# Reading an antibody interface through its substitutions

The target is a DUF3846 domain-containing protein.

Target sequence: MKAIRKLIRADGAETELHGPHALQDVRQMIGADALDTVSLADRVHVMLVDDEGILKNLPVNPAATRLYQDARGVPHQIRGDVVIVPDSDYAREA

Starting antibody Fv, numbered sequentially along each chain: VH: EVQLVESGGGLVQPGGSLRLSCAASGFTVSLYRMTWVRQAPGKGLEWIGYIYPLDSSTYYASWAKSRSTISRDTSKNTVYLQMGSLRAEDMAVYYCARDIGGGLHSMDAWGQGTTVTVSS VL: AIRMTQSPSSFSASTGDRVTITCQASESIGRYLSWYQQKPGKAPKLLIYYASLLQSGVPSRFSGSGSGTDFTLTISSLQPEDFATYYCAQGPLRKNKPSVFGGGTKVEIK

Modelled complex:
Amino acid sequence: MKAIRKLIRADGAETELHGPHALQDVRQMIGADALDTVSLADRVHVMLVDDEGILKNLPVNPAATRLYQDARGVPHQIRGDVVIVPDSDYAREA
Amino acid sequence: EVQLVESGGGLVQPGGSLRLSCAASGFTVSLYRMTWVRQAPGKGLEWIGYIYPLDSSTYYASWAKSRSTISRDTSKNTVYLQMGSLRAEDMAVYYCARDIGGGLHSMDAWGQGTTVTVSS
Amino acid sequence: AIRMTQSPSSFSASTGDRVTITCQASESIGRYLSWYQQKPGKAPKLLIYYASLLQSGVPSRFSGSGSGTDFTLTISSLQPEDFATYYCAQGPLRKNKPSVFGGGTKVEIK
């Protein structure tokens, strides 16, 4: 399985990320005070999101929303920039 | 398959302490908010506290914060609740639960619970 | 702190009945409201999250509605396996906020 690490902006821009990043760096990349997680449909990757995206009224992220709907099958929207990483990047980190 | 299994319950004496474990399988525990909830016999559900994903910050109910610690060991994929100064009112079934994620703040997976009995 | 008030605390119903359970928050919680089902000796099971989203594997006879302070769980046609206690819960609105449960509603067989 190919490891995917990328930043997806709400405006559609995608940036490949190189190597695992510390949680503080992910928070800064997407401007989040608190992170939350969505397990993706492949059960290998997770999408890290701003836990307060709804409260902040961040713009809808169409690509992240599609990934969420593929994983959960419900009509809910993901807001703000997101980071996709293998869940294994954090399996041993506290 | 997502599973949560609590352990560490049993009989404790007043003034004593407990250390409960919540072993997770099918997901990486450090990526999710993990919550402890209890239920006294014949009573409703009572939130205790949670450990936040990724950065390990914790937050507790006001009644619990002075005597409770929630922690996690990522190498064992396990979350813990330690509580001291136990009293009769702490007799309950203790559950751990996983947040559904995505900023939606609901608990989509629960363990079977472990029972703590406080002797009188 | 936010209080969650469920109504009724209990009631009796027959198989096939339409059942409505309500939950009122003491202040607006947006749509951060979930419904759980609990049978004796078992852990709670998530039914509805974000006020109206149906959890995977939950029958379509369950539905949720509401926003702000007033929320409703509806069972369109009660089945024998639906006799249980139902809890509403407010999820944390942001980091370092509590989660709060309602007092529960017991649905008993008539």

All structures and outcomes here are computed predictions, and none has been tested in the laboratory.

## Trial 1

Q: What does heavy-chain D55E do to the starting design, our first baseline?

A: It is expected to hurt. Glu55 keeps the CDR-H2 salt bridge to target Arg27, but heavy-chain Thr28 and Ser30 lose their hold on target Ala91 and Tyr90. Preserving the charge with a longer side chain may come at the cost of fit elsewhere.

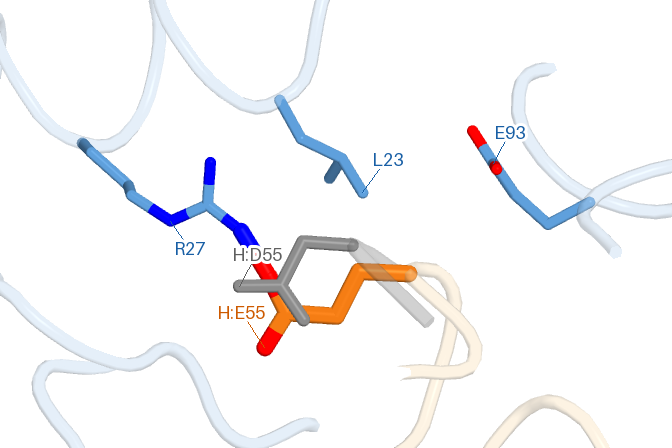
Heavy-chain D55E near target Leu23, Arg27 and Glu93, with the old side chain gray, the new one orange and target residues blue. Dashes in these pictures mark polar contacts in a single prediction; the text counts only contacts that most of the models share.

## Trial 2

Q: How does heavy-chain Y52R+L54F+D55G, all in CDR-H2, compare?

A: It scores below the baseline. Arg52 replaces tyrosine's hydrogen bond to target Asp51 with a salt bridge, but heavy-chain Arg33 loses its own bridge there. Phe54 reaches target Leu48, while Gly55 gives up target Arg27. These effects cannot be separated here.

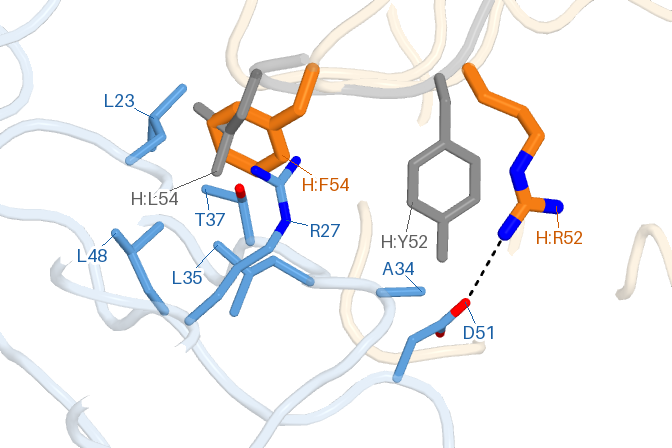
Heavy-chain Y52R and L54F among target Leu23, Leu35, Leu48 and Asp51.

## Trial 3

Q: What happens with heavy-chain L104N in CDR-H3?

A: The variant is predicted to bind more weakly. Leu104 rests against target His76, whereas Asn104 only grazes target Tyr68 and Val74. A small polar amide probably covers the histidine ring less well than a nonpolar side chain.

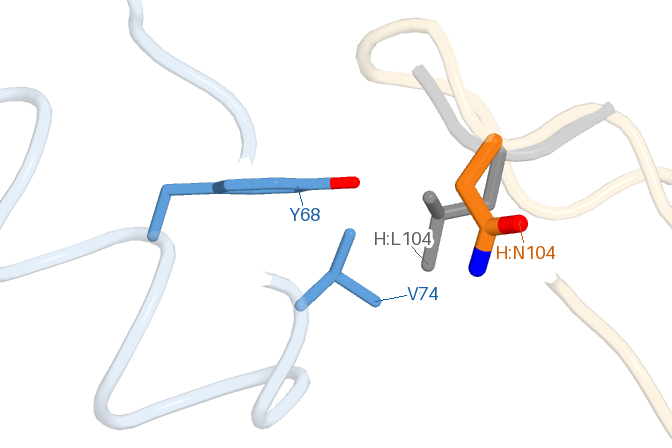
Heavy-chain L104N near target Tyr68 and Val74, with the old binder overlaid on the new pose.

## Trial 4

Q: What should we expect from heavy-chain Y52K+P53L?

A: The pair is inferior by the score. Lys52 forms a salt bridge with target Asp51, and Leu53 leans more firmly on target Leu35 than proline does. However, the pose shifts and the bridge from heavy-chain Asp55 to target Arg27 breaks. Removing proline may change the shape of CDR-H2.

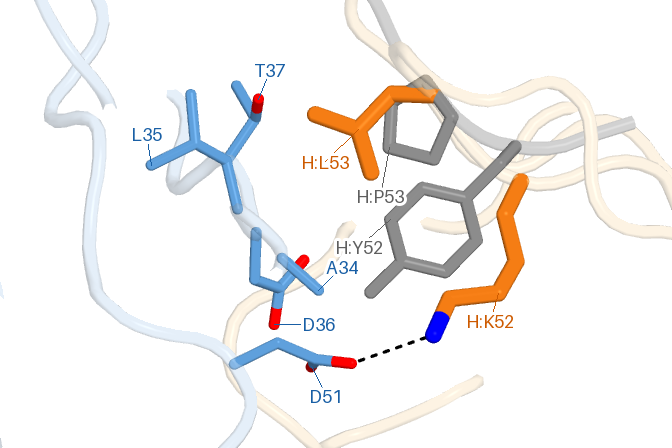
Heavy-chain Y52K+P53L beside target Ala34, Leu35 and Asp51.

## Trial 5

Q: How does heavy-chain S30G+I100D fare?

A: It is predicted to diminish binding. Gly30 lacks the hydroxyl that bonds to the backbone of target Tyr90. Ile100 lies against target Arg72, but Asp100 merely brushes it and forms no salt bridge. Opposite charges need suitable geometry to pair.

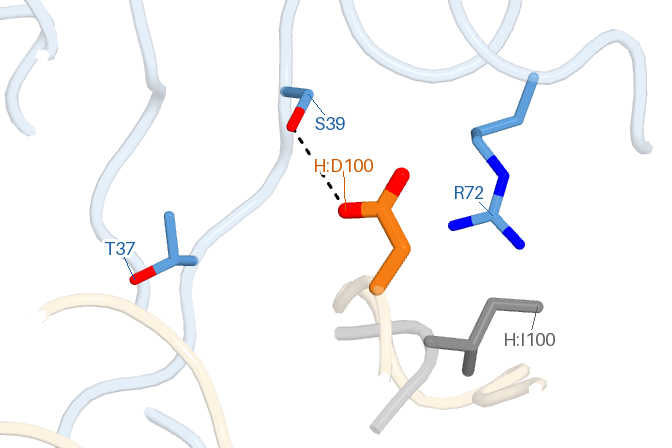
Heavy-chain I100D near target Thr37, Ser39 and Arg72.

## Trial 6

Q: What follows from heavy-chain L31Q+L54F with light-chain R31N?

A: The design scores far below the baseline. Heavy-chain Leu31 nestles among target Thr37, Val46, Asp87 and Tyr90, and Gln31 trades that packing for hydrogen bonds to target Ser39 and Asp87. Phe54 retains hydrophobic contacts, and neither light-chain residue steadily touches the target. The lost leucine packing is a plausible cause.

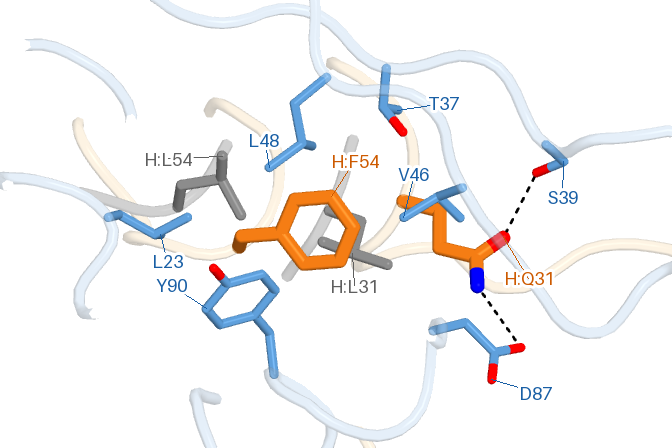
Heavy-chain L31Q+L54F among target Leu23, Ser39, Leu48, Asp87 and Tyr90.

## Trial 7

Q: What does heavy-chain L54F do alone?

A: It is predicted to boost binding and becomes the baseline. Phe54 keeps target Leu23 and Leu35 and adds Leu48, so the larger ring seems to fill more of this hydrophobic patch. The gain comes despite heavy-chain Arg33 and Tyr52 losing their bonds to target Asp51. The companion substitutions probably explain trials 2 and 6.

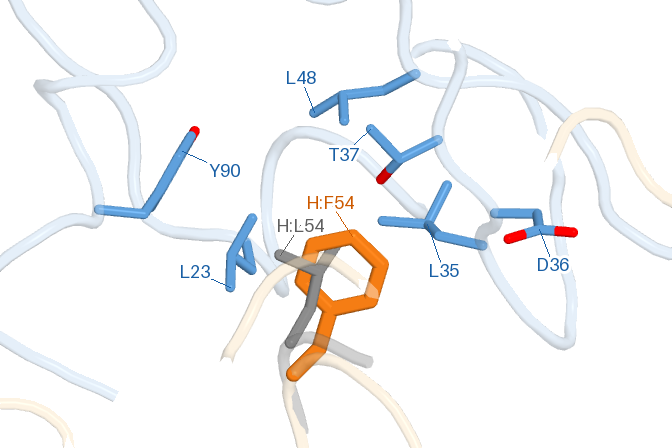
Heavy-chain L54F beside target Leu23, Leu35 and Leu48.

## Trial 8

Q: Where does heavy-chain G102A+L104I leave us?

A: It scores about level with the baseline and is not kept. Ala102 preserves the backbone hydrogen bonds to target Asp36 and Thr37 while touching Tyr68. Ile104 covers target His76 as leucine does. CDR-H3 appears to tolerate these modest nonpolar changes.

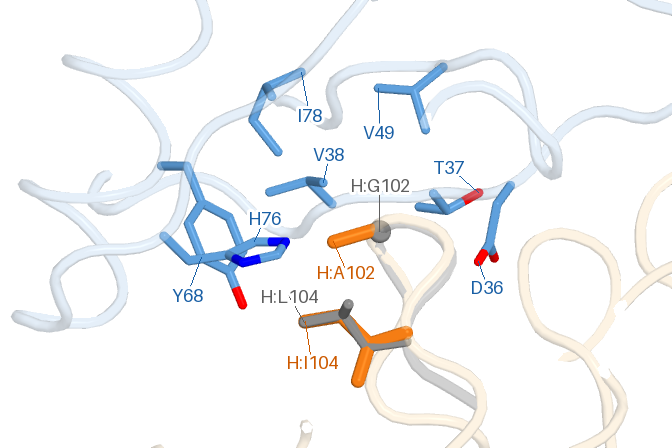
Heavy-chain G102A+L104I near target Asp36, Thr37, Tyr68 and His76.

## Trial 9

Q: What comes of heavy-chain Y32F+S56R with light-chain K95R?

A: This design is superior by the score, and all three substitutions enter the baseline. Unlike serine, Arg56 reaches target Glu93 and forms a salt bridge. Phe32 stays against target Thr37 but loses the hydrogen bond to Ser39. Light-chain Arg95 touches target Ala34, though near the like-charged Arg27. The new bridge is an appealing explanation, but it is not isolated.

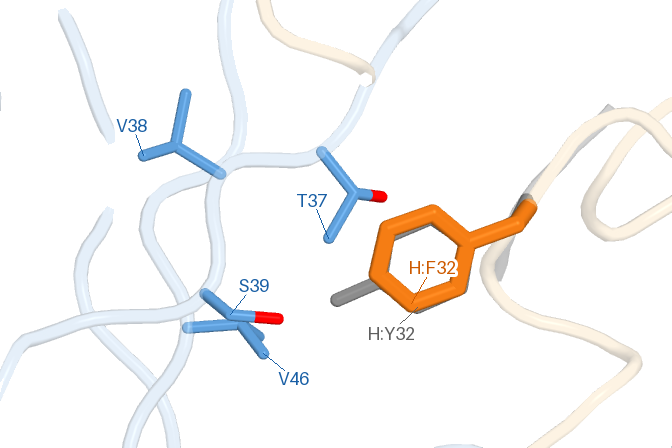
Heavy-chain Y32F beside target Thr37, Ser39 and Val46.

## Trial 10

Q: How does heavy-chain L31H+F32Y+F54L perform?

A: It is predicted to bind much more weakly. His31 hydrogen-bonds to target Ser39 but loses Tyr90 and the backbone bond to Thr37. The pose shifts, with Tyr32 moving to target Arg72 and Leu54 leaving target Leu35 and Leu48. Since the other two substitutions restore starting residues, suspicion again falls on replacing Leu31.

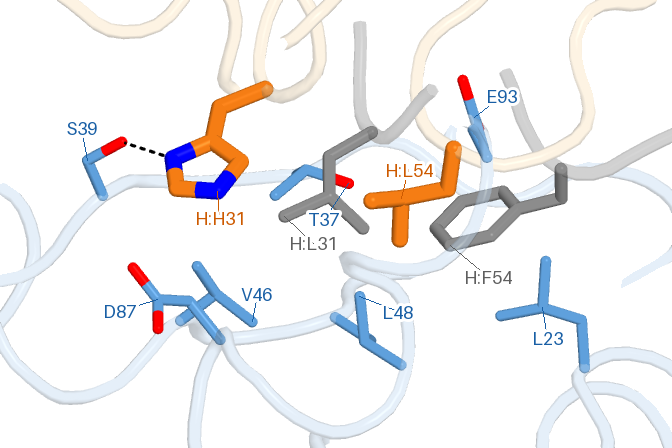
Heavy-chain L31H and F54L among target Leu23, Thr37, Ser39 and Asp87.

## Trial 11

Q: What is the effect of heavy-chain F54L+D99G?

A: The pair is expected to help and is carried into the baseline. Gly99 removes a negative charge close to target Asp36, and heavy-chain Arg33 regains its bridge to target Asp51. Leu54 gives up target Leu48 but contacts Leu23, Leu35, Thr37 and Tyr90. Because phenylalanine outscores leucine in trial 7, relief of charge repulsion is the likelier benefit, though D99G is not tested alone.

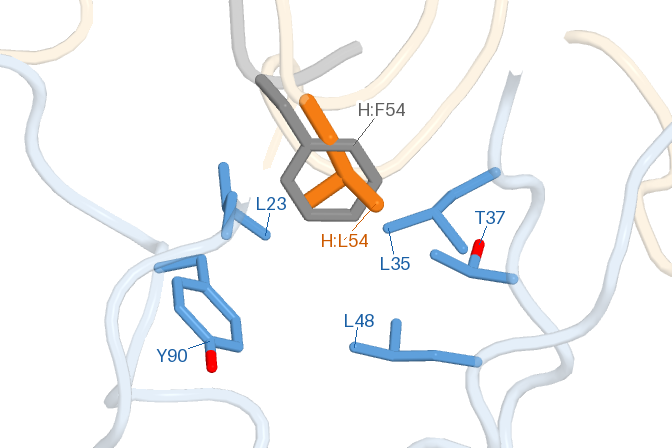
Heavy-chain F54L among target Leu23, Leu35, Thr37, Leu48 and Tyr90.

## Trial 12

Q: What about heavy-chain F32M with light-chain L93F?

A: The combination scores below the baseline. Met32, like phenylalanine in this pose, only skims target Thr37 and Ser39. Light-chain Phe93 makes fuller contact with target Leu55, while light-chain Leu53 loses target Val74. These small changes do not clearly explain the result.

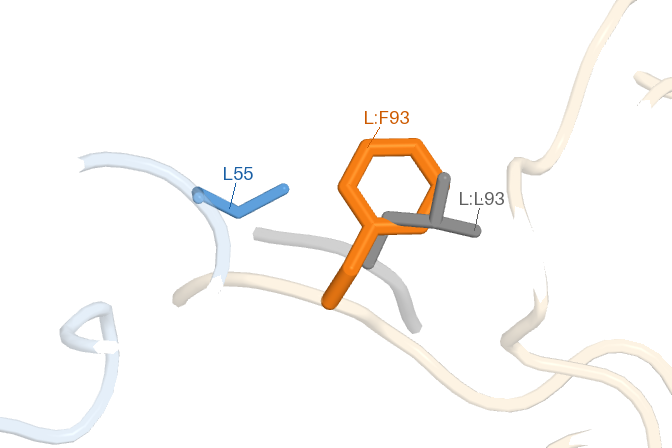
Light-chain L93F beside target Leu55.

## Trial 13

Q: How do heavy-chain R56E+G101N and light-chain Y49W play out?

A: Together they are predicted to diminish binding sharply. Glu56 loses the bridge to target Glu93, which now shares its charge. Asn101 hydrogen-bonds to the backbone of target Thr37, and light-chain Trp49 extends from target Val74 to His76. These additions apparently cannot offset the lost bridge and the loosening of CDR-H1 from target Asp87, Tyr90 and Ala91.

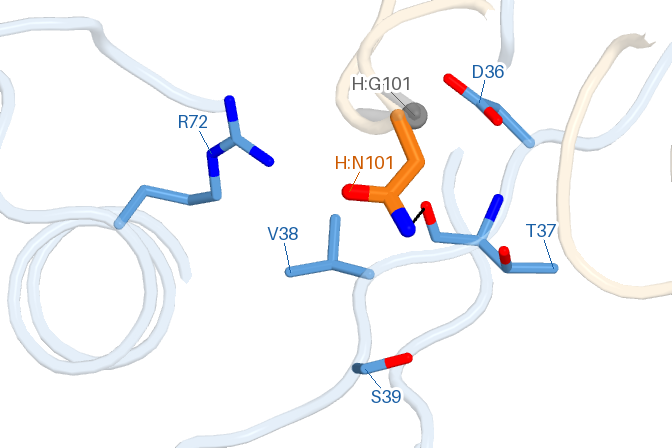
Heavy-chain G101N near target Asp36, Thr37 and Arg72.

## Trial 14

Q: What does heavy-chain T28V+F32S+R56G bring?

A: It is expected to hurt. Val28 keeps threonine's contact with target Ala91, and Ser32 remains marginal. Gly56 abandons target Glu93, and heavy-chain framework residues Arg72 and Thr74 lose their bonds to it too. Arg56 may therefore support a wider network around that glutamate.

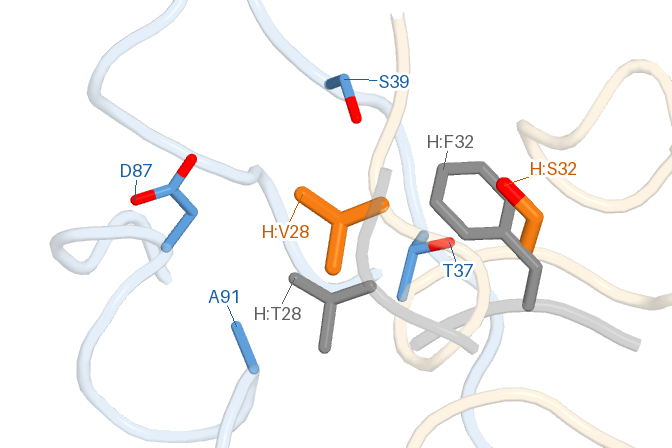
Heavy-chain T28V+F32S near target Thr37, Ser39, Asp87 and Ala91.

## Trial 15

Q: How does heavy-chain L104H with light-chain R95Y compare?

A: It is far inferior by the score. His104 still touches target His76 and adds a hydrogen bond to Tyr68, while Tyr95 settles on target Ala34, which arginine only grazes. Yet heavy-chain Gly102 loses its backbone pairing with target Thr37, as in trial 3. A polar residue at heavy-chain 104 may unsettle CDR-H3, though R95Y could contribute.

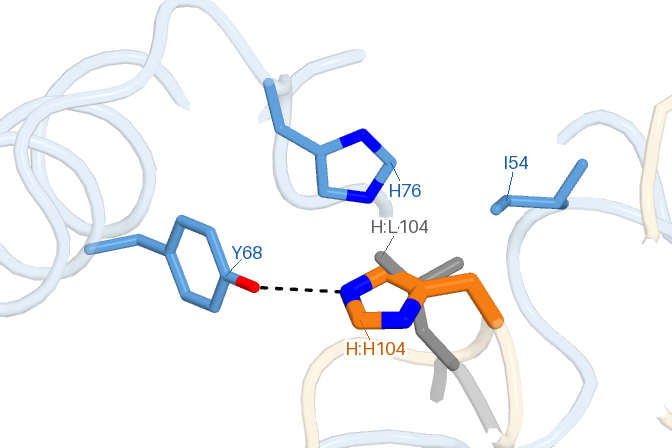
Heavy-chain L104H among target Ile54, Tyr68 and His76.

## Trial 16

Q: What happens with light-chain R94S in CDR-L3?

A: Binding is predicted to weaken. Both side chains make only glancing contact with target Glu52 and Leu55, so direct contacts explain little. Arginine may offer a longer-range attraction to the glutamate that serine cannot.

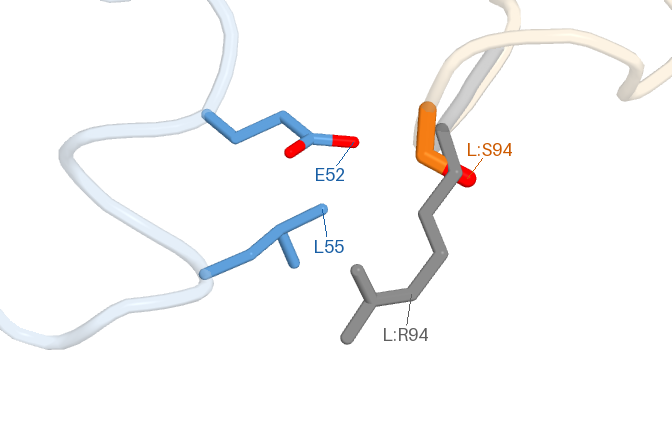
Light-chain R94S near target Glu52 and Leu55.

## Trial 17

Q: What do we get from light-chain Y49V+Y50K?

A: The variant scores below the baseline. Val49 no longer reaches target Val74, and Lys50 exchanges packing against target Ile54 and His76 for a hydrogen bond to His76. Broad aromatic rings probably suit this surface better.

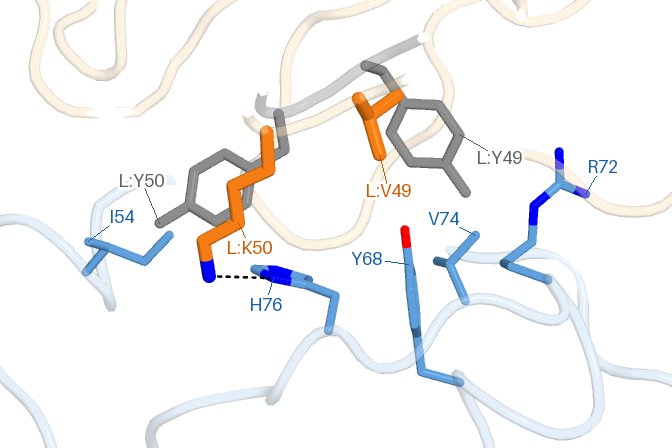
Light-chain Y49V+Y50K near target Ile54, Val74 and His76.

## Trial 18

Q: What results from heavy-chain Y52E+I100Y with light-chain Q55D?

A: The set is expected to hurt considerably. Glu52 loses tyrosine's contacts with target Ala34 and Asp51, and heavy-chain Arg33 loses its bridge to Asp51. Tyr100 adds contact with target Tyr68, but light-chain Asp55 forfeits glutamine's hydrogen bond to target Arg72. An acid near target Asp51 is plausibly unfavorable, although the blame may be shared.

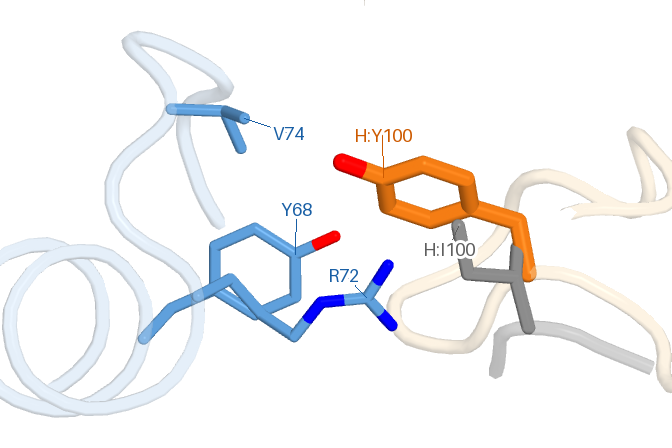
Heavy-chain I100Y beside target Tyr68, Arg72 and Val74.

## What this target wants from a binder

The best design is that of trial 11, which differs from the start by heavy-chain Y32F+S56R+D99G and light-chain K95R. It scores far above the start, and its interface is predicted with confidence.

Final sequence: VH: EVQLVESGGGLVQPGGSLRLSCAASGFTVSLFRMTWVRQAPGKGLEWIGYIYPLDRSTYYASWAKSRSTISRDTSKNTVYLQMGSLRAEDMAVYYCARGIGGGLHSMDAWGQGTTVTVSS VL: AIRMTQSPSSFSASTGDRVTITCQASESIGRYLSWYQQKPGKAPKLLIYYASLLQSGVPSRFSGSGSGTDFTLTISSLQPEDFATYYCAQGPLRRNKPSVFGGGTKVEIK

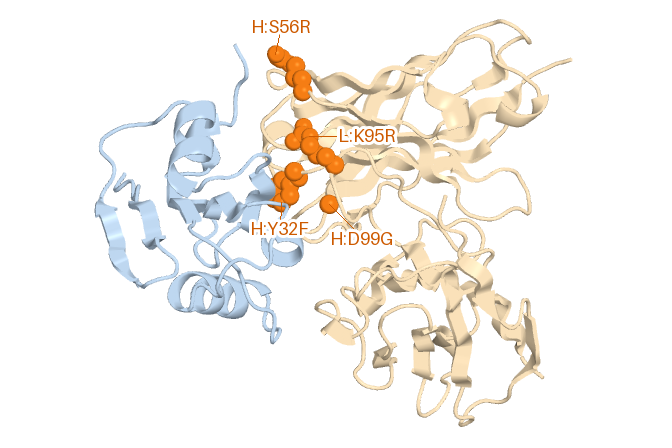
The final complex, with the target pale blue, the binder pale orange and side chains that differ from the start as orange spheres.

The predictions favor nonpolar side chains at several heavy-chain anchors: Leu31 against target Asp87 and Tyr90, leucine or phenylalanine at 54 against target Leu23 and Leu35, and leucine or isoleucine at 104 against target His76. Light-chain Tyr49 and Tyr50 add aromatic cover over target Ile54, Val74 and His76.

They also favor complementing the target's acids. Heavy-chain Arg56 and Arg72 meet target Glu93, while heavy-chain Arg33, Tyr52 and His105 surround target Asp51. Near target Asp36, uncharged heavy-chain Gly99 appears preferable to aspartate, and Gly102 and Gly103 supply backbone hydrogen bonds. Light-chain Arg94 is worth keeping despite its faint contact.

The models argue against polar replacements at heavy-chain 31 and 104, charged ones at 52, and removing Arg56, although most of that evidence comes from combined substitutions. A new hydrogen bond or salt bridge is a doubtful bargain here if it costs existing packing or disturbs a neighboring loop.